# Side-chain choices for a nanobody against Aliivibrio DOPA 4,5-dioxygenase

This site on DOPA 4,5-dioxygenase from Aliivibrio poses a problem of mixed chemistry. Its helices offer aromatic and aliphatic side chains, but acidic residues and polar loops lie right beside them. A binder has to cover the greasy surface while compensating any polar group it takes out of water.

Target sequence: MPQLDIHGYHIHVYFDESNIDYAIALTESVHKEYGYELGRINKKPVGPHPVWSRQVSFKQENYDEVLTYLTLHQNGLSILIHPLTDDEYLDHTQSAVWLGTPLKLDISIFTKK

Starting nanobody (VHH): QVQLVESGGGLVQPGGSLRLSCAASGFTFGGMSGYTMGWFRQAPGQGLEAVAAIIAFVDIPYYADSVKGRFTISRDNSKNTLYLQMNSLRAEDTAVYYCAAAEPVKRVRPDDFAYWGQGTLVTVSS

Structure prediction before any mutation:
């Protein structure tokens, strides 16, 4: 297998007004246990993300623990998990993992020029 | 059925402290940790207001802006007891305080909580 150079991972937890309190709590619990950076709360679409979201960054060595934790606590939320590589398009498409209902990302921002 | 009994209310001077307790029973699978537990309050002539909660499973506290830095919510799962430590009390903290429980909630608001205690009165007065 070709060796893929992964520099880390992001999760993006998606939410709206009806479930924001749980979504925020979930992102903070993941950051507390496994993450190295907690993103801002986005109450609008940003970048490829079509609804409200929050990011947590974590290292590849914690992938199994983060995935297990999220699987047990996702509580109906849509969650994107993707690696950080030199190919952002693949990171958000073929290499992405979804928990809950996948959302349609705006991937056009990665194919420009 | 889940039953909740509050205690620890009383009269206290401004700047003082109180600790409220909520004894809980009747939890099913997951015990107390499987429930979002919290404190709500109602001042005379006002509606119910969220004070603090511990969100089920993820165990992250929620605080209303008006109490951040002054109140601390905690729980002891071995005793099935929820606590609210109230410090630097102000006259506007005067209210009946209710312990409440729900299965995992999406928002911390009164309509999302299914089980309620009878309340304990806290009066902050000189």
């Amino acid at each position: 297998m070709p060796q893929l150079d992964i520099h880390g991972y992001h999760i993006h937890v998606y939410f709206d007004e009806s479930n924001i309190d749980y979504a925020i709590a979930l992102t903070e619990s993941v950051h507390k246990e496994y993450g190295y950076e907690l993103g801002r709360i986005n109450k609008k679409p940003v970048g490829p993300h079509p609804v409200w979201s929050r990011q947590v960054s974590f290292k590849q060595e914690n992938y199994d623990e983060v995935l297990t934790y999220l699987t047990l606590h996702q509580n109906g939320l849509s969650i994107l998990i993707h690696p950080l590589t030199d190919d952002e398009y693949l990171d958000h498409t073929q290499s992405a993992v979804w928990l809950g209902t996948p959302l349609k990302l705006d991937i056009s921002i990665f194919t420009k020029k | 059925q889940v039953q909740l009994v509050e205690s620890g209310g009383g009269l206290v001077q401004p700047g003082g402290s109180l600790r409220l307790s909520c004894a809980a029973s009747g939890f099913t699978f997951g015990g107390m940790s499987g429930y979002t537990m919290g404190w709500f309050r109602q001042a005379p002539g006002q509606g119910l207001e969220a004070v603090a909660a511990i969100i089920a499973f993820v165990d992250i506290p929620y605080y209303a802006d008006s109490v951040k830095g002054r109140f601390t919510i905690s729980r002891d799962n071995s005793k099935n007891t929820l606590y609210l430590q109230m410090n630097s009390l102000r006259a506007e903290d005067t209210a009946v305080y209710y312990c409440a429980a729900a299965e995992p909630v999406k928002r911390v608001r009164p309509d999302d909580f299914a089980y309620w205690g009878q309340g304990t009165l806290v009066t902050v007065s000189s």

All structures and binding outcomes here are computed predictions, and none comes from an assay. Residues are numbered sequentially along each chain, without an antibody numbering scheme.

In the starting model, the binder's CDR2 lies against a target helix. Binder I55 meets target Y22 and A25, binder V58 covers target Y22, A25, L26 and S29, and binder I60 reaches target A25, E28 and S29. The binder's CDR3 uses K106, R107 and V108 to engage target residues E17 to Y22, where a loop enters that helix.

Every substitution is in the binder and is made on the current lead, meaning the best design so far.

## 1. K106→Y

When K106→Y is applied, binding is predicted to weaken sharply. The CDR3 lysine rests against target N19, and its backbone hydrogen-bonds to the backbones of target D21 and Y22. The tyrosine variant cannot be placed reliably, so a poor fit for the ring is only a guess. The starting design remains the current lead.

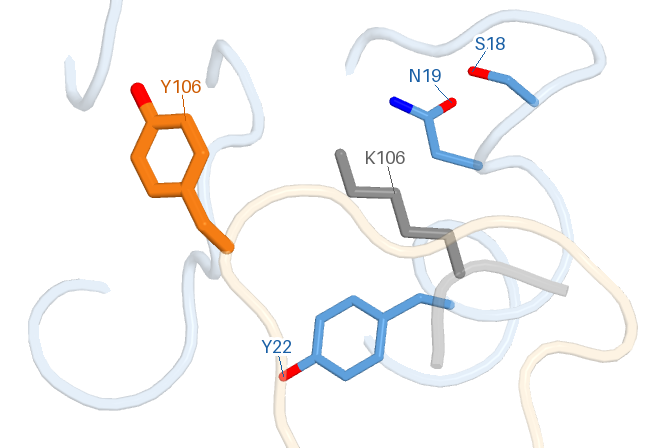
K106→Y is overlaid on the earlier pose near target S18, N19 and Y22, with the old side chain gray, the new one orange and target residues blue. In every panel, a dashed line is a polar contact in that particular model; only those that persist from model to model count as bonds in the text.

## 2. I55→F

What I55→F produces is much tighter predicted binding. In CDR2, isoleucine touches target Y22 and A25, whereas phenylalanine lies against target D21 and Y22. Nearby, binder I60 trades target E28 and S29 for Y22, L26 and H73, and binder V58 leaves target A25.

The gain may come from the broader ring, from the more hydrophobic surroundings of binder I60, or from both. F55 is carried forward.

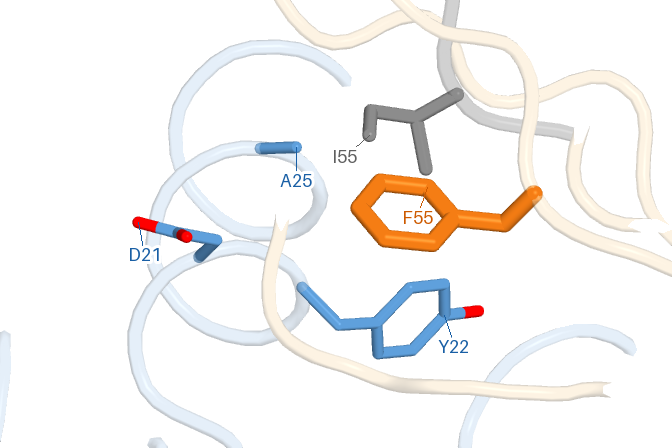
I55→F is shown with target D21, Y22 and A25.

## 3. I60→L + R107→W

The binder with I60→L + R107→W is predicted to fall far behind the current lead. Binder I60 sits among target Y22, A25, L26 and H73. Binder R107 forms salt bridges with target E17 and D21 and hydrogen-bonds to the E17 backbone.

Leucine moves the side chain's branch point, and tryptophan removes the positive charge. With no dependable model of the complex, either could be responsible, and neither is kept.

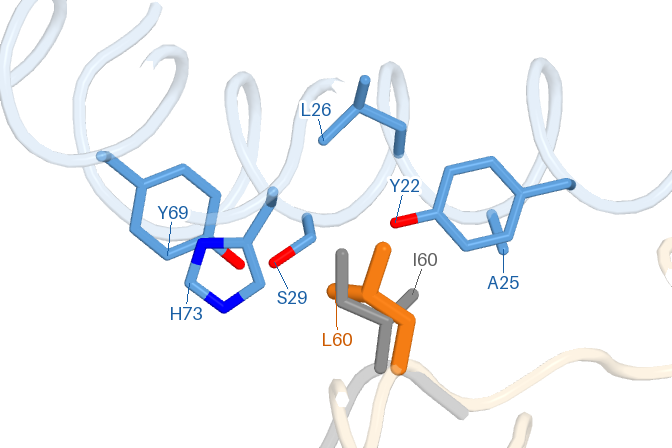
I60→L is shown with target Y22, A25, L26, S29, Y69 and H73.

## 4. P61→N + K106→P

With P61→N + K106→P, the hold on the target is expected to weaken greatly. Binder P61, in CDR2, only grazes target A25. Binder K106 now touches target N19, Y22 and N75 and hydrogen-bonds to the backbones of target D21, Y22 and N75.

Proline has no backbone NH and restricts loop geometry, so it plausibly disrupts this pairing. However, the variant's placement is uncertain and the substitutions are not separated. Both are dropped.

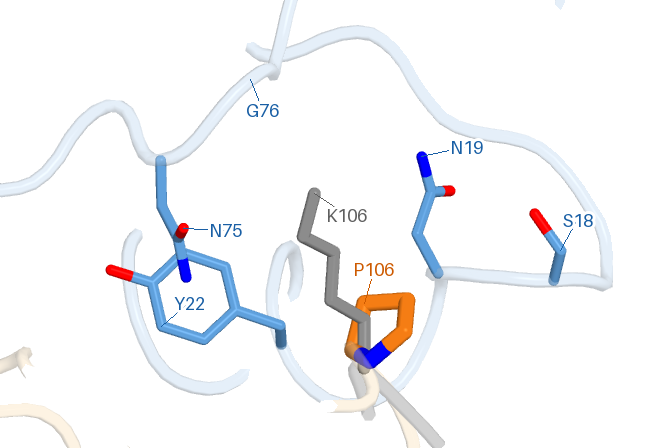
K106→P is overlaid on the earlier pose beside target S18, N19, Y22, N75 and G76.

## 5. F55→K

What F55→K brings is far weaker computed binding. The ring against target D21 and Y22 is gone, and no convincing bound arrangement emerges. A lysine near an aspartate looks attractive, but a flexible, strongly hydrated side chain is probably a poor replacement for a flat packing surface. The binder keeps F55.

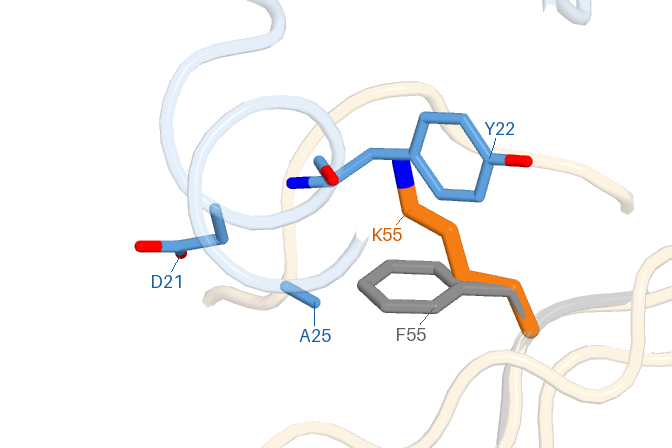
F55→K is overlaid on the earlier pose beside target D21, Y22 and A25.

## 6. I60→V

The binder with I60→V is predicted to underperform the current lead by a wide margin. Isoleucine reaches target Y22, A25, L26 and H73, while valine retains only A25. Binder V58 also loses target H73.

Valine is just one carbon smaller, but that reach appears to matter for spanning the target's neighbouring helices. Isoleucine stays.

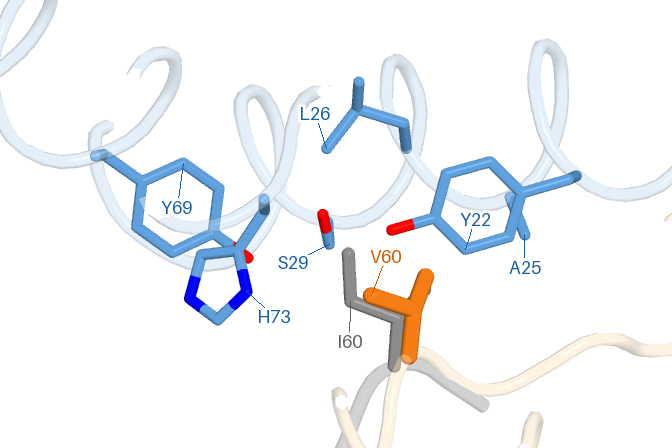
I60→V is shown among target Y22, A25, L26, S29, Y69 and H73.

## 7. K106→Y alongside F55

When K106→Y is applied to the binder carrying F55, predicted binding weakens. Tyrosine still touches target N19, Y22 and N75 and keeps the backbone pairing with Y22. It lacks lysine's hydrogen bonds to the backbones of target D21 and N75, which suggests that the ring fits this loop less well. The current lead is unchanged.

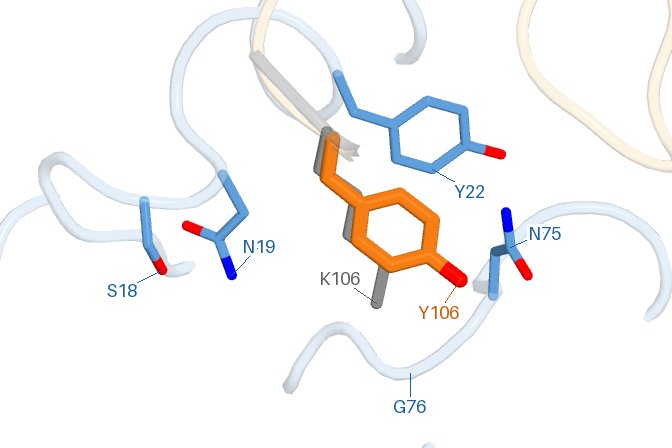
K106→Y is shown with target S18, N19, Y22, N75 and G76.

## 8. I60→R + Y62→F

What I60→R + Y62→F yields is a large drop in predicted binding, with no trustworthy pose. Arginine brings charge to a position that faces the largely nonpolar patch of target Y22, A25, L26 and H73. Phenylalanine removes the hydroxyl from binder Y62, a CDR2 residue lying against target D21.

Burying a charge is a plausible cost, though the pair cannot establish that. Neither substitution is retained.

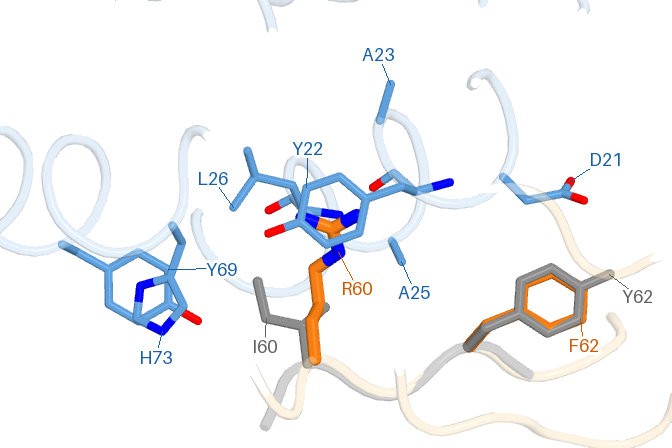
I60→R + Y62→F is overlaid on the earlier pose with target D21, Y22, A23, A25, L26, Y69 and H73.

## 9. P104→N + K106→L

The binder with P104→N + K106→L is predicted to outbind the current lead. In CDR3, P104 has no consistent contact, whereas asparagine hydrogen-bonds to target N75. Leucine gives up lysine's contacts with target N75 but preserves the packing on target N19 and Y22 and the backbone pairing with D21 and Y22.

Binder F55 also gains target A25, and binder I60 moves from target Y22, L26 and H73 back to E28 and S29. Asparagine may take over the polar role while leucine supplies compact packing, but neither can be credited alone. Both are carried forward.

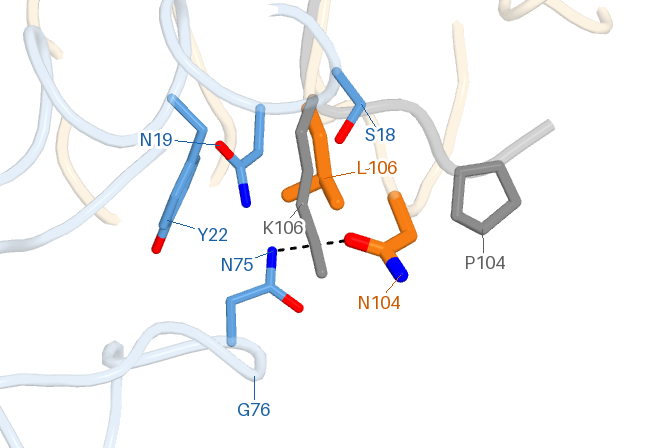
P104→N + K106→L is shown with target S18, N19, Y22, N75 and G76.

## 10. Y62→P + V108→G

When Y62→P + V108→G is applied, binding is expected to weaken severely. Both original residues touch target D21, and the backbone of binder V108 hydrogen-bonds to it. Proline could distort CDR2 and glycine could loosen CDR3, but the modelled complex is too uncertain to tell. The pair is discarded.

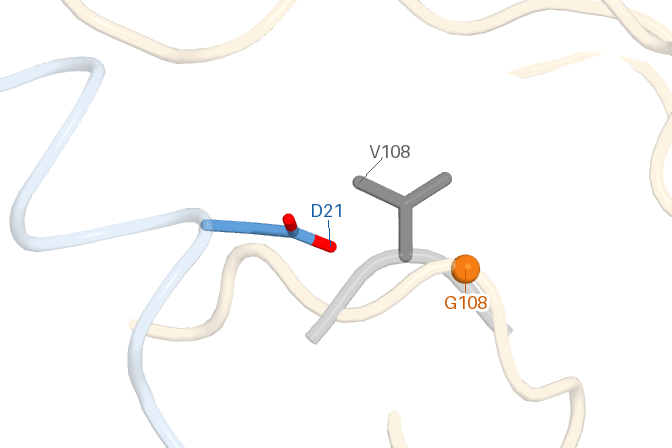
V108→G is shown beside target D21.

## 11. D112→Y

What D112→Y produces is tighter modelled binding. The CDR3 aspartate has no lasting contact, and tyrosine only brushes target S18, but the pose shifts. Binder R109 gains a salt bridge with target E17, binder I60 exchanges target E28 and S29 for Y22 and H73, and binder F55 loses target A25.

The benefit is probably indirect. Removing a negative charge may ease the approach to an acidic surface or free binder R109 to pair with it. This design becomes the current lead.

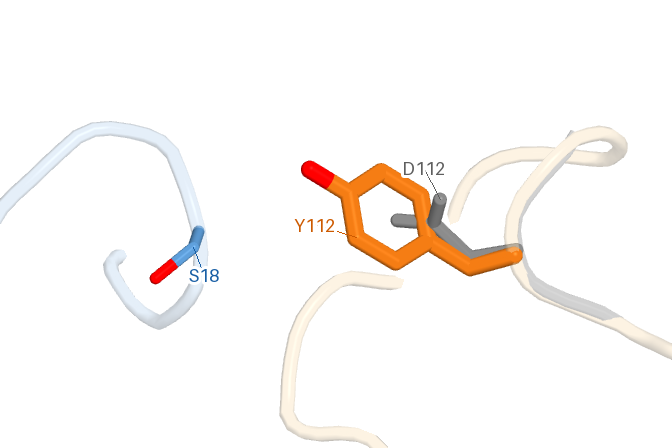
D112→Y is shown near target S18, with the old binder overlaid on the new pose.

## 12. L106→Y

The binder with L106→Y is predicted to trail the current lead badly. Tyrosine keeps leucine's packing on target N19 and Y22 and the backbone bond to Y22. It adds packing and a hydrogen bond with target N75, while binder Y112 settles against target S18.

These contacts do not explain the loss, and they show why added contacts alone are a poor guide. Leucine stays.

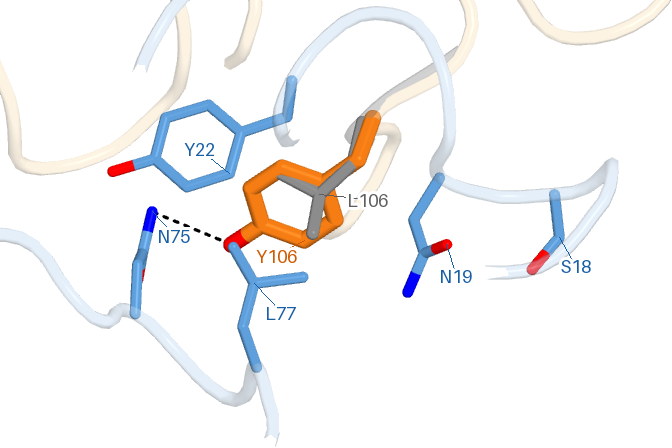
L106→Y is shown with target S18, N19, Y22, N75 and L77.

## 13. R107→H

With R107→H, computed binding weakens markedly. Histidine still touches target S18 and D21. It loses the salt bridges to target E17 and D21, the hydrogen bond to the E17 backbone, and the packing on E17 and I20.

Being shorter and mostly uncharged at neutral pH, histidine seems unable to bridge these acids as arginine does. The binder keeps R107.

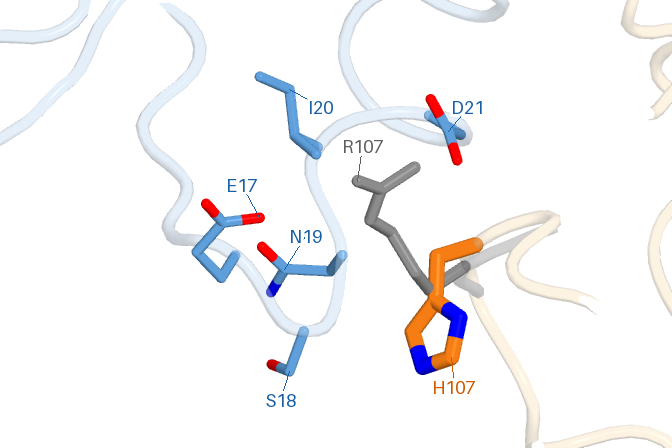
R107→H is shown with target E17, S18, N19, I20 and D21.

## 14. F55→Y + V108→R

What F55→Y + V108→R gives is far weaker predicted binding. Binder F55 lies against target D21 and Y22, and binder V108 both touches and hydrogen-bonds to target D21. An added hydroxyl and a long charged side chain might crowd this area, but there is no reliable structure in which to check either. Both substitutions are left behind.

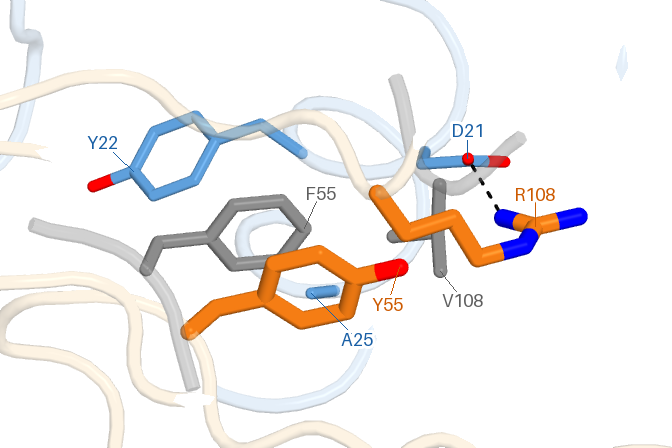
F55→Y + V108→R is shown with target D21, Y22 and A25.

## 15. L106→Y + V108→I

The binder with L106→Y + V108→I is expected to fall far short of the current lead. Tyrosine again adds packing and a hydrogen bond with target N75. Isoleucine keeps the backbone hydrogen bond to target D21 but loses valine's packing there.

Because L106→Y alone does so poorly in design 12, this says little about V108→I. Neither is kept.

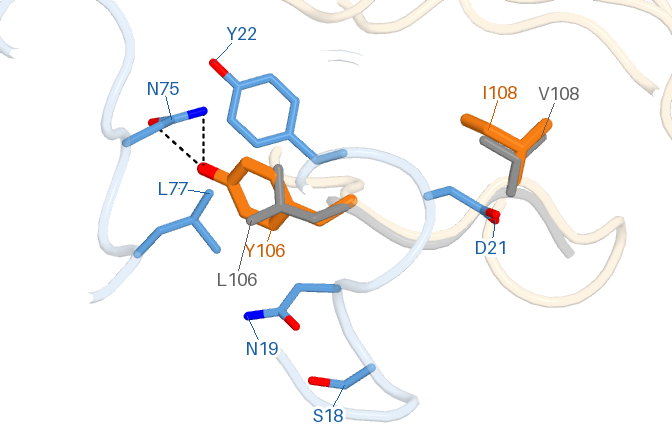
L106→Y + V108→I is shown with target S18, N19, D21, Y22, N75 and L77.

## 16. L106→F

When L106→F is applied, binding is predicted to weaken. Phenylalanine retains leucine's contacts and reaches target N75. Binder A56 and F57 also engage target N75, and binder Y112 rests on target S18.

Again, the contacts do not account for the result. The penalty is smaller than with L106→Y, suggesting that the ring carries a cost and the hydroxyl adds to it. Leucine is retained.

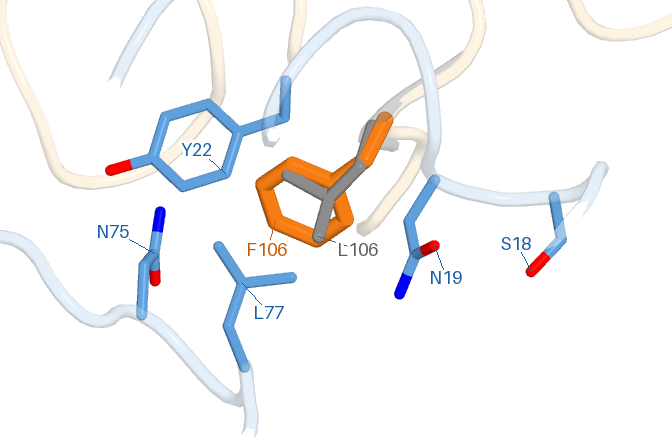
L106→F is shown with target S18, N19, Y22, N75 and L77.

## 17. N104→S

What N104→S produces is weaker predicted binding. In the current lead, binder N104 only skims target N75, and the shorter serine makes no consistent contact. So light a touch hardly explains the result, and asparagine may also help shape CDR3. The binder keeps N104.

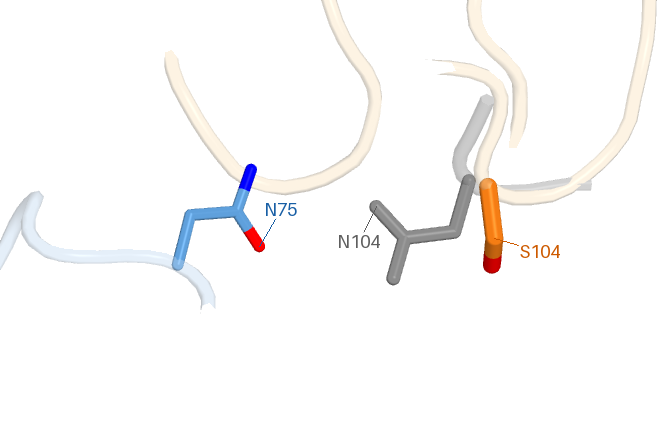
N104→S is shown beside target N75.

## The resulting nanobody

The best overall is design 11, which carries I55→F + P104→N + K106→L + D112→Y. It is predicted to bind far better than the start, and its interface is modelled with confidence.

Final sequence: QVQLVESGGGLVQPGGSLRLSCAASGFTFGGMSGYTMGWFRQAPGQGLEAVAAIFAFVDIPYYADSVKGRFTISRDNSKNTLYLQMNSLRAEDTAVYYCAAAENVLRVRPDYFAYWGQGTLVTVSS

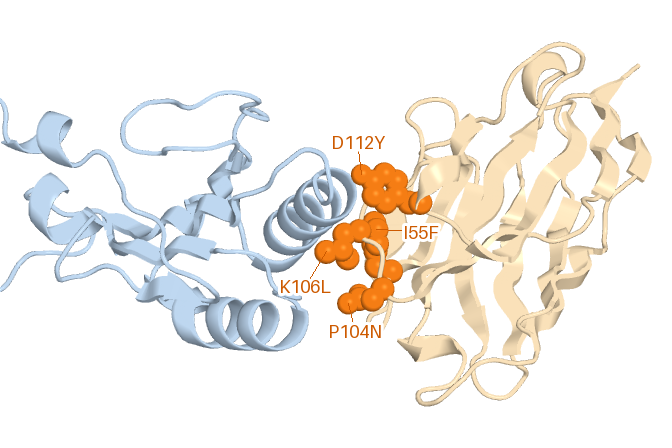
The whole final complex is shown with the target pale blue, the binder pale orange and the side chains that differ from the start as orange spheres.

## What this target wants from a binder

Against the target's helices, the predictions favor hydrophobic packing from CDR2. That means phenylalanine at binder position 55, against target D21 and Y22, and isoleucine at position 60, reaching target Y22, A25 and H73. Binder V58 and Y62 also make contact, though neither is varied alone.

At the acidic edge, they favor arginine at binder position 107 to bridge target E17 and D21, supported by binder R109 and the backbone of binder V108. Binder position 106 pairs its backbone with target Y22 and does best as leucine, in combination with asparagine at 104. Tyrosine is preferred to aspartate at binder position 112, probably for indirect reasons.

The predictions argue against lysine at binder position 55, valine at 60, tyrosine or phenylalanine at 106, histidine at 107 and serine at 104. Designs that put proline or glycine into contacting positions also fare poorly, although that evidence comes only from paired substitutions.